Biochemist: A lone tryptophan stands out among the prolines, leucines and other residues of this site on ribosome maturation factor RimM, the target of a 94-residue helical minibinder.

The target sequence is MLVVGRIGKPHGIRGEVTVEVRTDEPETRFAPGSVLRTEPGANVPAHPGAYRVPGELTVEAARWHQGRVLLVTFEGVLDRNVAEALRGTLVGVDRADVAPPTDPEEFHDHQLVGLAVVTSAGERLGEIARIDHAPAADLLVLRRPGRRDVLIPFVQAIVPEIDLAGGRVVVDPPGGLLDL

The starting binder is SRRGLRRFRRALLRVLFGDSTPEAQEELKRQARRLFGLRMNEELIEKFVEQAKAAAKSDEGMQRMYAEMLTLMTPEERRVMAEALKEAKRRRDQ

Backbone model:
């Protein structure tokens, strides 16, 4: 688990908590609808309360308070007592969902251009024509026979494997990405 | 929130259907700020609106907008955007 934050003290009476940010992308990690894994913090409660910290928490809302304190509402956390039970909990994401498949400085564009693009089932889709260096992530430009080029985000969740020796890149795109 | 997603989808579809009026663009900016304000500064919101206008004109623009936004979106937001893009494509192809 890649830790993105630590739950702090409750804020107010409606179940908001402060979050000690441990990511460079708090706005993405704590977006409404995000599902975060939980792990116990350093201080385990002395005796169990009625509330057990779930293995996952879903962000309902997040906001900056006074420009520097992140306040988060999690689904099902409806009052201060439940929010207090969360104090000290570490929250995180799977590294593969957010990391590029490799260090960006490890591969140059010329090493990737011309590689075959295949699915995890082994179907060949086409080849890499170029790399588009967009602000949020590099995009592989996939050239397909008889079809429109498509852009594929160069991140581990979508590009799980690069095999330079075999001359191919494995992709696992979300639905709709190749069909637009 | 579900209500926020519905408002965003509506504003997005206006632009995807070809409405490039200042009013349609400002409404899309407003809904994008509400939905993505923690994830996107004003410069990125402006770029997103320009991408939506480009998406109204071509399948290439649609695919680029979706690909560039993917890593900034939750799974539910991705589904809403993909469905909106598919609907706009169907209407343009009628």
């Amino acid at each position: 688990m890649l830790v993105v934050g630590r739950i702090g003290k409750p804020h107010g009476i409606r179940g908001e908590v402060t979050v000690e940010v441990r990511t460079d992308e708090p706005e993405t990690r704590f977006a409404p609808g995000s599902v975060l894994r939980t792990e116990p913090g350093a201080n385990v409660p002395a005796h169990p309360g009625a509330y057990r910290v779930p293995g996952e928490l879903t962000v309902e809302a997040a906001r900056w308070h006074q420009g520097r304190v992140l306040l988060v509402t999690f689904e099902g956390v409806l009052d201060r007592n439940v929010a207090e039970a969360l104090r000290g909990t570490l929250v995180g994401v799977d590294r593969a969902d957010v990391a590029p498949p490799t260090d960006p400085e490890e591969f140059h564009d010329h090493q990737l251009v011309g590689l075959a693009v295949v699915t995890s089932a082994g179907e060949r889709l086409g080849e890499i024509a170029r790399i588009d260096h967009a602000p949020a992530a590099d995009l592989l430009v996939l050239r397909r026979p008889g079809r429109r080029d498509v852009l594929i985000p160069f991140v581990q969740a979508i590009v799980p494997e690069i095999d330079l020796a075999g001359g191919r890149v494995v992709v696992d795109p979300p639905g709709g990405l190749l069909d637009l | 929130s579900r209500r926020g997603l519905r408002r965003f989808r509506r504003a997005l579809l206006r632009v995807l259907f070809g409405d490039s009026t200042p009013e349609a663009q400002e409404e899309l900016k407003r809904q994008a700020r509400r939905l993505f304000g923690l994830r996107m500064n004003e410069e990125l919101i402006e770029k997103f609106v320009e991408q939506a206008k480009a998406a109204a004109k071509s399948d290439e623009g649609m695919q680029r907008m979706y690909a560039e936004m993917l890593t900034l979106m939750t799974p539910e937001e991705r589904r809403v955007m993909a469905e909106a893009l598919k609907e706009a494509k169907r209407r343009r192809d009628q």

What kind of evidence do we have?

Structural biologist: The structures and binding effects are all computed, and none is measured. In the starting model, binder helix 4 lies against the target strand carrying L151 and the loop running from P174 to L180.

Biochemist: What does T74->H do in the binder?

Structural biologist: Predicted affinity is about the same, so the start remains the working design. Binder T74 sits in a loop and only grazes target G33 and S34, while histidine finds no lasting partner. There seems little to lose here.

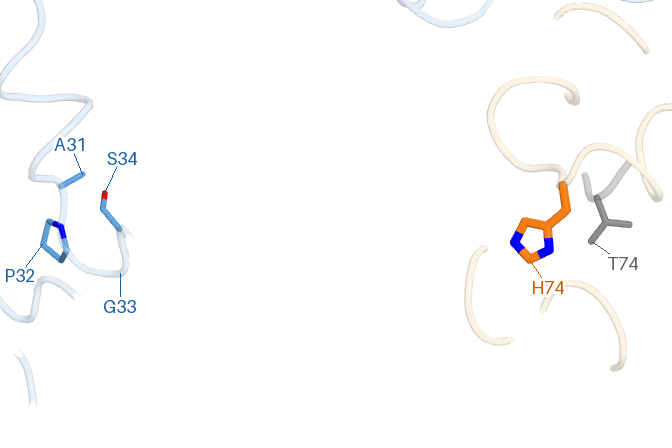
T74->H near target G33 and S34, with the old side chain gray, the new one orange and target residues blue. In every panel, a dashed line is a polar contact in that particular model; the text follows the consensus of the predictions, so the two can differ.

Biochemist: How about Q63->K + E77->F?

Structural biologist: That design is predicted to bind far worse. Binder Q63, on helix 4, hydrogen-bonds to the backbone of target L151 and L177, whereas binder E77, on helix 5, merely brushes target P32. The variant cannot be placed reliably. Losing glutamine is the likelier cause, though the pair cannot establish that.

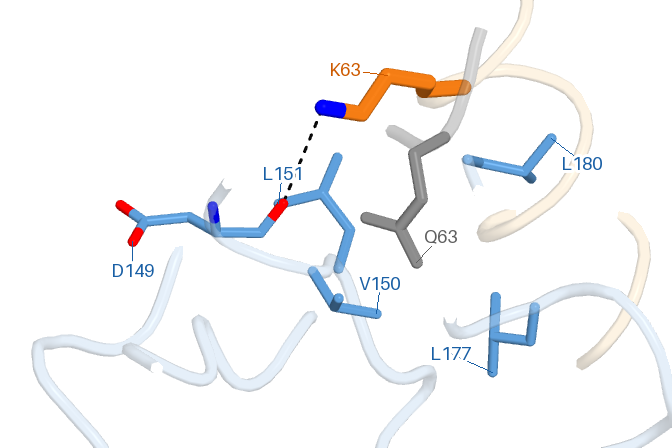
Q63->K beside target V150, L151, L177 and L180.

Biochemist: And Q63->L + A67->L?

Structural biologist: Predicted affinity decreases sharply, and no dependable binding arrangement emerges. Both original helix 4 residues touch target L151. Leucine cannot supply glutamine's side-chain hydrogen bonds and needs more room than alanine, so either replacement could be responsible.

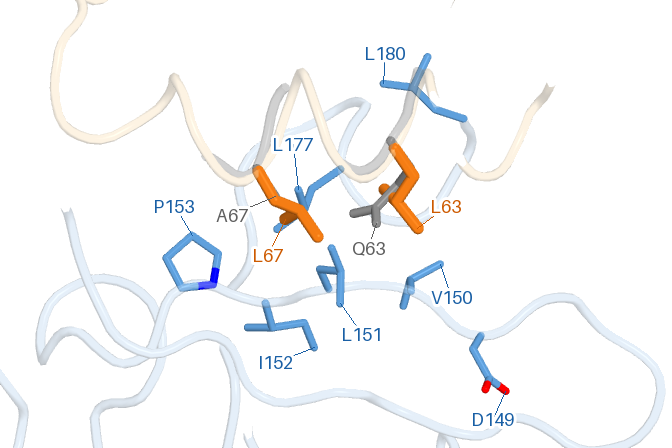
Q63->L + A67->L overlaid on the earlier pose, with target L151, P153 and L177.

Biochemist: What happens with A82->L?

Structural biologist: Predicted affinity increases, and this becomes the working design. The alanine on binder helix 5 has no steady partner, but leucine reaches target G176 and L180. The longer nonpolar side chain probably helps by covering more of that loop.

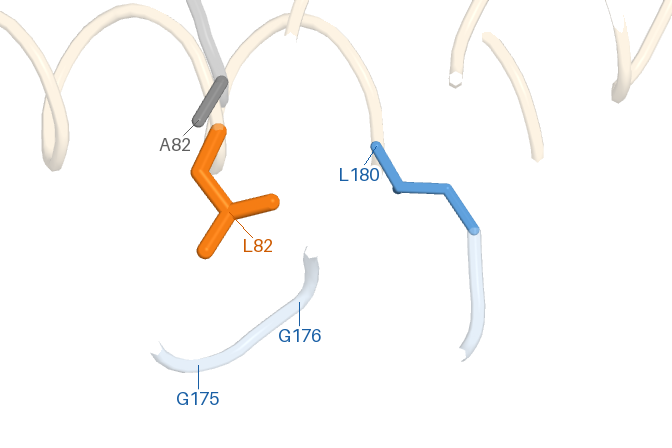
A82->L beside target G175, G176 and L180.

Biochemist: What about M62->A + A67->W?

Structural biologist: It is predicted to bind much worse. On helix 4, binder M62 hardly reaches target L180, while A67 rests against target L151 and P153. Tryptophan plausibly overcrowds that spot, but the variant's placement is uncertain and the two effects are not separated.

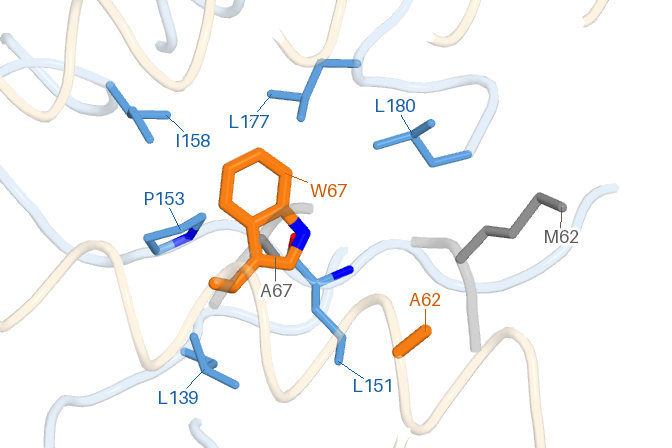
M62->A + A67->W among target L139, L151, P153 and L180.

Biochemist: How does Y66->N fare?

Structural biologist: There is a large decrease in predicted affinity. Binder Y66, on helix 4, lies against target G176, L177 and L180 and hydrogen-bonds to the backbone of G175. Asparagine yields no trustworthy pose, and is presumably too small and polar to replace the ring.

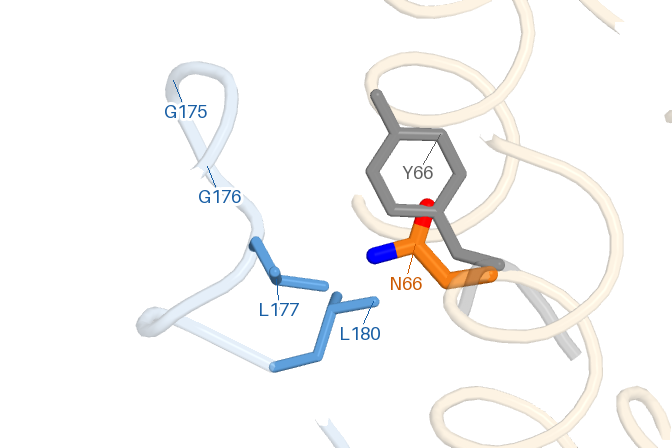
Y66->N beside target G175, G176, L177 and L180.

Biochemist: And the binder's L70->A?

Structural biologist: This design is predicted to bind worse. The helix 4 leucine spans target P153, P174 and L177, whereas alanine keeps only P153. The binder also shifts, and its Q63 loses both packing and a hydrogen bond with target L151. Leucine's bulk may therefore help position the whole helix.

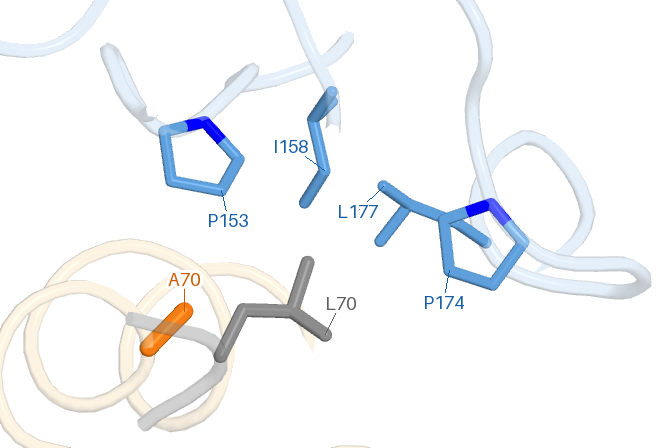
Binder L70->A with target P153, I158, P174 and L177.

Biochemist: What comes of M69->F + K86->R?

Structural biologist: The pair is predicted to bind better, and both replacements join L82 in the working design. On helix 4, binder M69 has no consistent contact, but phenylalanine meets target A136. On helix 5, lysine skims target L180, and arginine skims G176, D179 and L180. Binder L44 and E68 also gain contact with target A136, including a backbone hydrogen bond from E68, although E68 leaves target L139 and binder L70 leaves target L177. Closer engagement around A136 may explain the gain, but neither replacement can take sole credit.

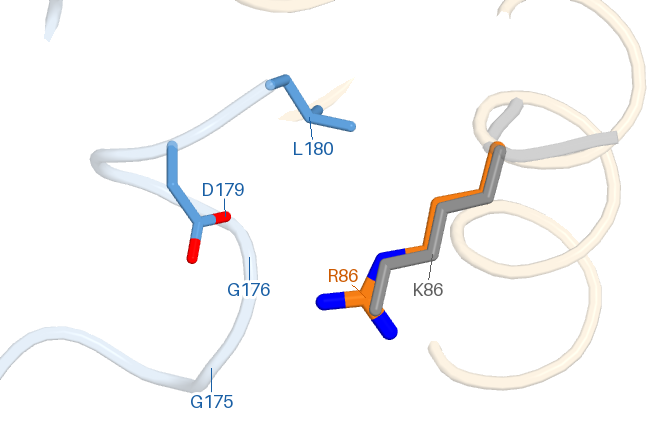
K86->R near target G176, D179 and L180.

Biochemist: What does Y66->R give?

Structural biologist: Predicted affinity decreases greatly, with no reliable placement of the binder. Arginine is long and can donate hydrogen bonds, yet fares as asparagine does. Together they suggest that the target loop around G176 and L177 prefers tyrosine's uncharged aromatic surface.

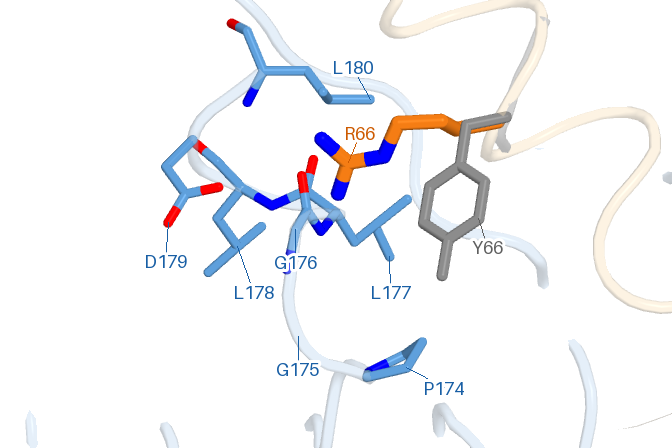
Y66->R overlaid on the earlier pose, with target P174 through L180.

Biochemist: And K47->V?

Structural biologist: It is predicted to bind better, so V47 enters the working design. Both side chains on binder helix 3 touch target P135, and the contacts alone do not explain the difference. A compact nonpolar group may suit the proline ring better than a flexible charged one.

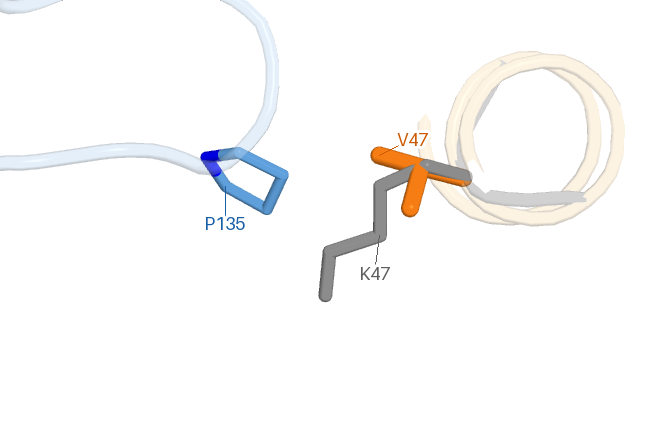
K47->V beside target P135, with the old binder overlaid on the new pose.

Biochemist: What about Q63->L by itself?

Structural biologist: The design is predicted to bind far worse. Leucine touches target R148 and L180, but gives up packing with V150 and L151 and both backbone hydrogen bonds. Since the side chains are similar in size, glutamine's amide looks like the important feature.

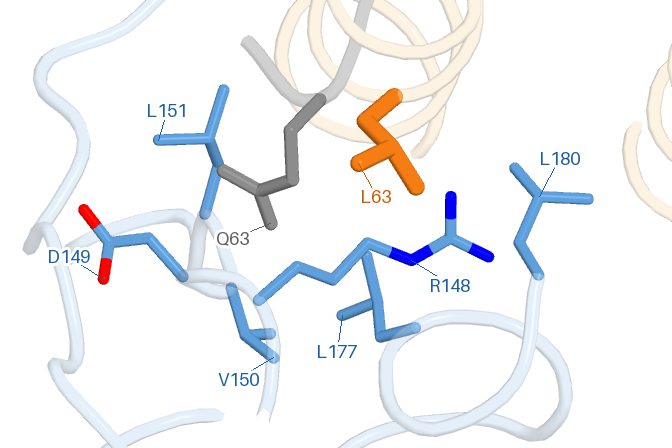
Q63->L among target R148, V150, L151, L177 and L180.

Biochemist: How does L38->Y compare?

Structural biologist: Predicted affinity is essentially unchanged, and the working design keeps leucine. Binder L38, on helix 2, leans on the target's tryptophan, W64, while tyrosine makes no stable contact. That interaction apparently contributes little.

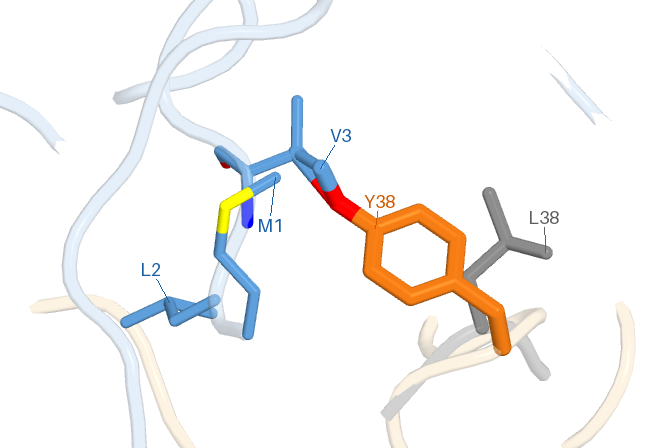
L38->Y with target M1, L2 and V3, the old binder overlaid on the new pose.

Biochemist: And R39->D + L82->F?

Structural biologist: Predicted affinity decreases steeply, leaving the binding geometry unresolved. Binder R39, on helix 2, has no regular partner in the working design, whereas L82 sits against target G176 and L180. A rigid ring may fit there poorly, but the charge reversal could also matter.

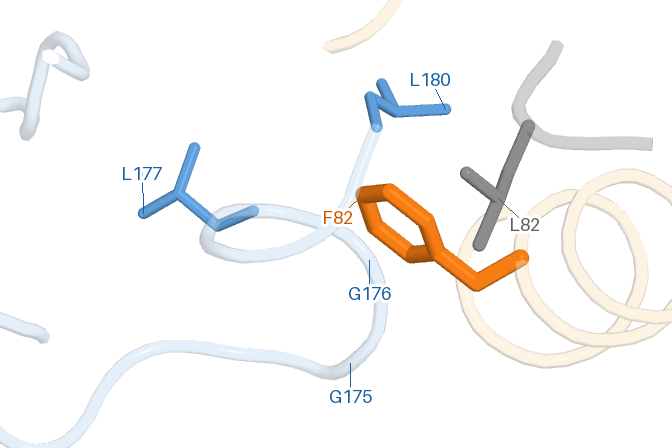
L82->F overlaid on the earlier pose, with target G176, L177 and L180.

Biochemist: What is the result of Q63->V?

Structural biologist: It is predicted to bind worse. Valine retains only the packing with target L151, and binder E60 loses target R148. Touching the strand seems a poor substitute for hydrogen-bonding to both strand and loop.

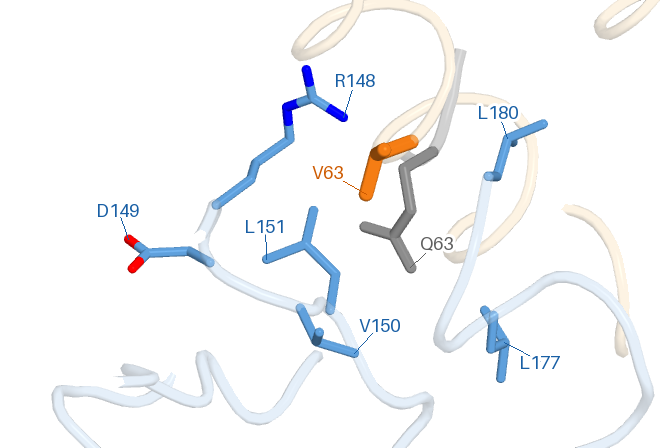
Q63->V among target R148, V150, L151 and L177.

Biochemist: What about L44->F?

Structural biologist: Predicted affinity decreases. Leucine on binder helix 3 meets both target P135 and A136, while phenylalanine meets only A136. The branched side chain probably follows this loop more closely than the larger, flat ring.

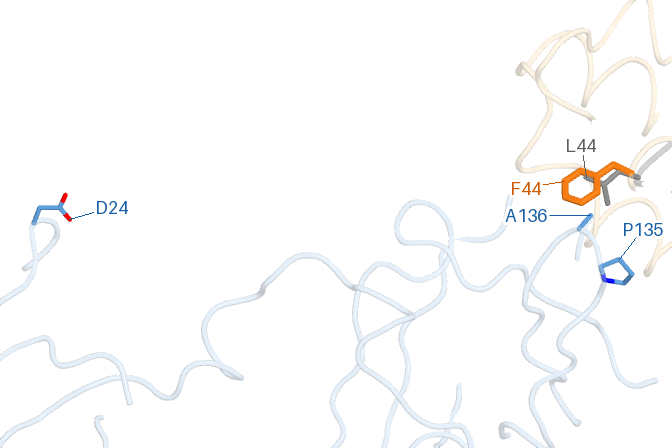
L44->F near target D24, P135 and A136.

Biochemist: And Q63->I?

Structural biologist: That design is also predicted to bind worse. Isoleucine contacts only target R148 and makes neither hydrogen bond. Leucine, valine and isoleucine all fall short here, supporting a need for the amide, though the contacts do not clearly show why leucine costs most.

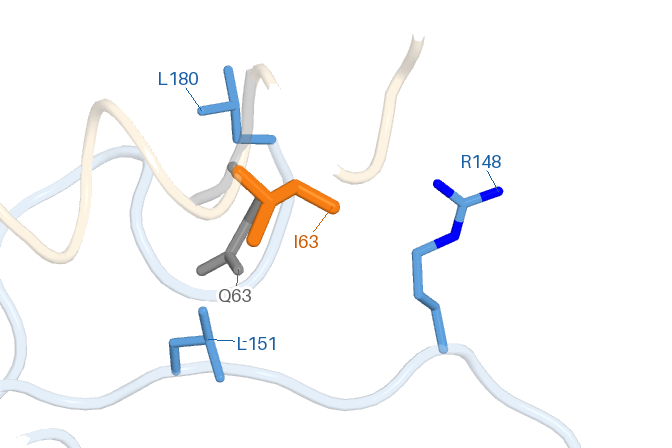
Q63->I with target R148, L151 and L180, the old binder overlaid on the new pose.

Biochemist: What does L38->E do?

Structural biologist: It is predicted to bind about as well, so the working design stands. Glutamate loses the contact with target W64 and settles on no other. With both a ring and a charge tolerated, this binder position appears peripheral.

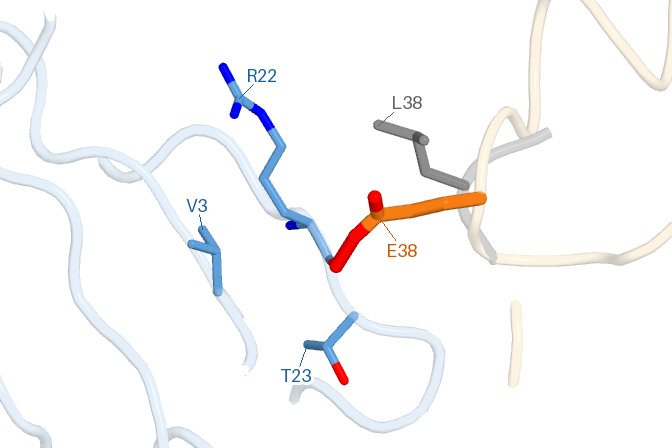
L38->E with target V3, R22 and T23, the old binder overlaid on the new pose.

Biochemist: How about A67->L alone?

Structural biologist: Predicted affinity decreases by a large margin. Alanine fits against target L151 and P153, while leucine touches L151, L177 and L180. Meanwhile binder Q63 loses its hold on target V150 and L151, including the hydrogen bond, and gains one to the backbone of L180. The extra bulk seems to push glutamine off the strand.

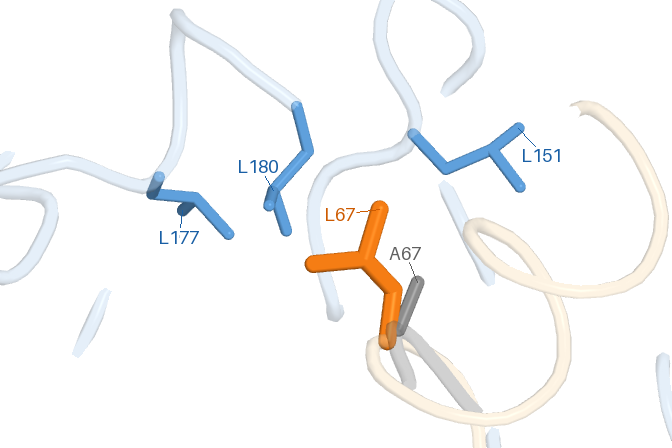
A67->L with target L151, L177 and L180, the old binder overlaid on the new pose.

Biochemist: Which design ranks highest overall?

Structural biologist: The one carrying K47->V + M69->F + A82->L + K86->R. It is predicted to bind far better than the start, and its interface is modelled with confidence.

Its sequence is SRRGLRRFRRALLRVLFGDSTPEAQEELKRQARRLFGLRMNEELIEVFVEQAKAAAKSDEGMQRMYAEFLTLMTPEERRVMLEALREAKRRRDQ

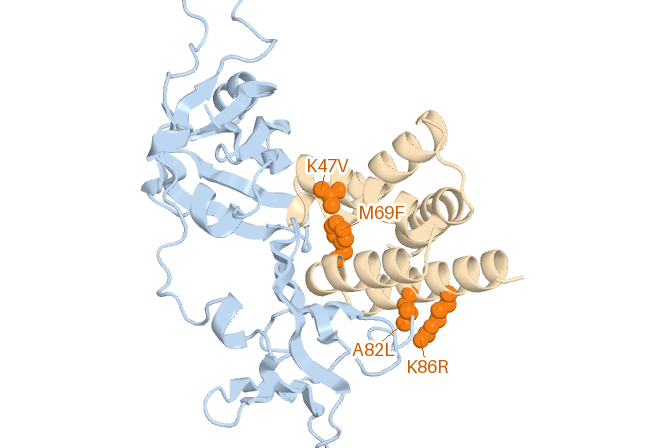
The final complex, with the target pale blue, the binder pale orange and side chains that differ from the start as orange spheres.

Biochemist: So what does this target want from a binder?

Structural biologist: The predictions favor an interface built on binder helix 4. Glutamine at 63 bridges the backbones of target L151 and L177, tyrosine at 66 covers the target loop from G175, a small alanine at 67 fits against the strand, and leucine at 70 reaches target P153 and P174.

Around that core, they favor moderately sized nonpolar side chains: binder L44 and V47 against target P135, and binder L82 against target G176 and L180. Binder F69 and R86 are favored as a pair, with the ring on target A136 and the arginine forming a salt bridge to target D179 in the final model. Binder R64 pairs with target D132, though no replacement tests it, and position 38 appears tolerant.

The predictions argue against aliphatic replacements at binder position 63, asparagine or arginine at 66, added bulk at 67, trimming 70 to alanine, and phenylalanine at 44 or, less certainly, at 82.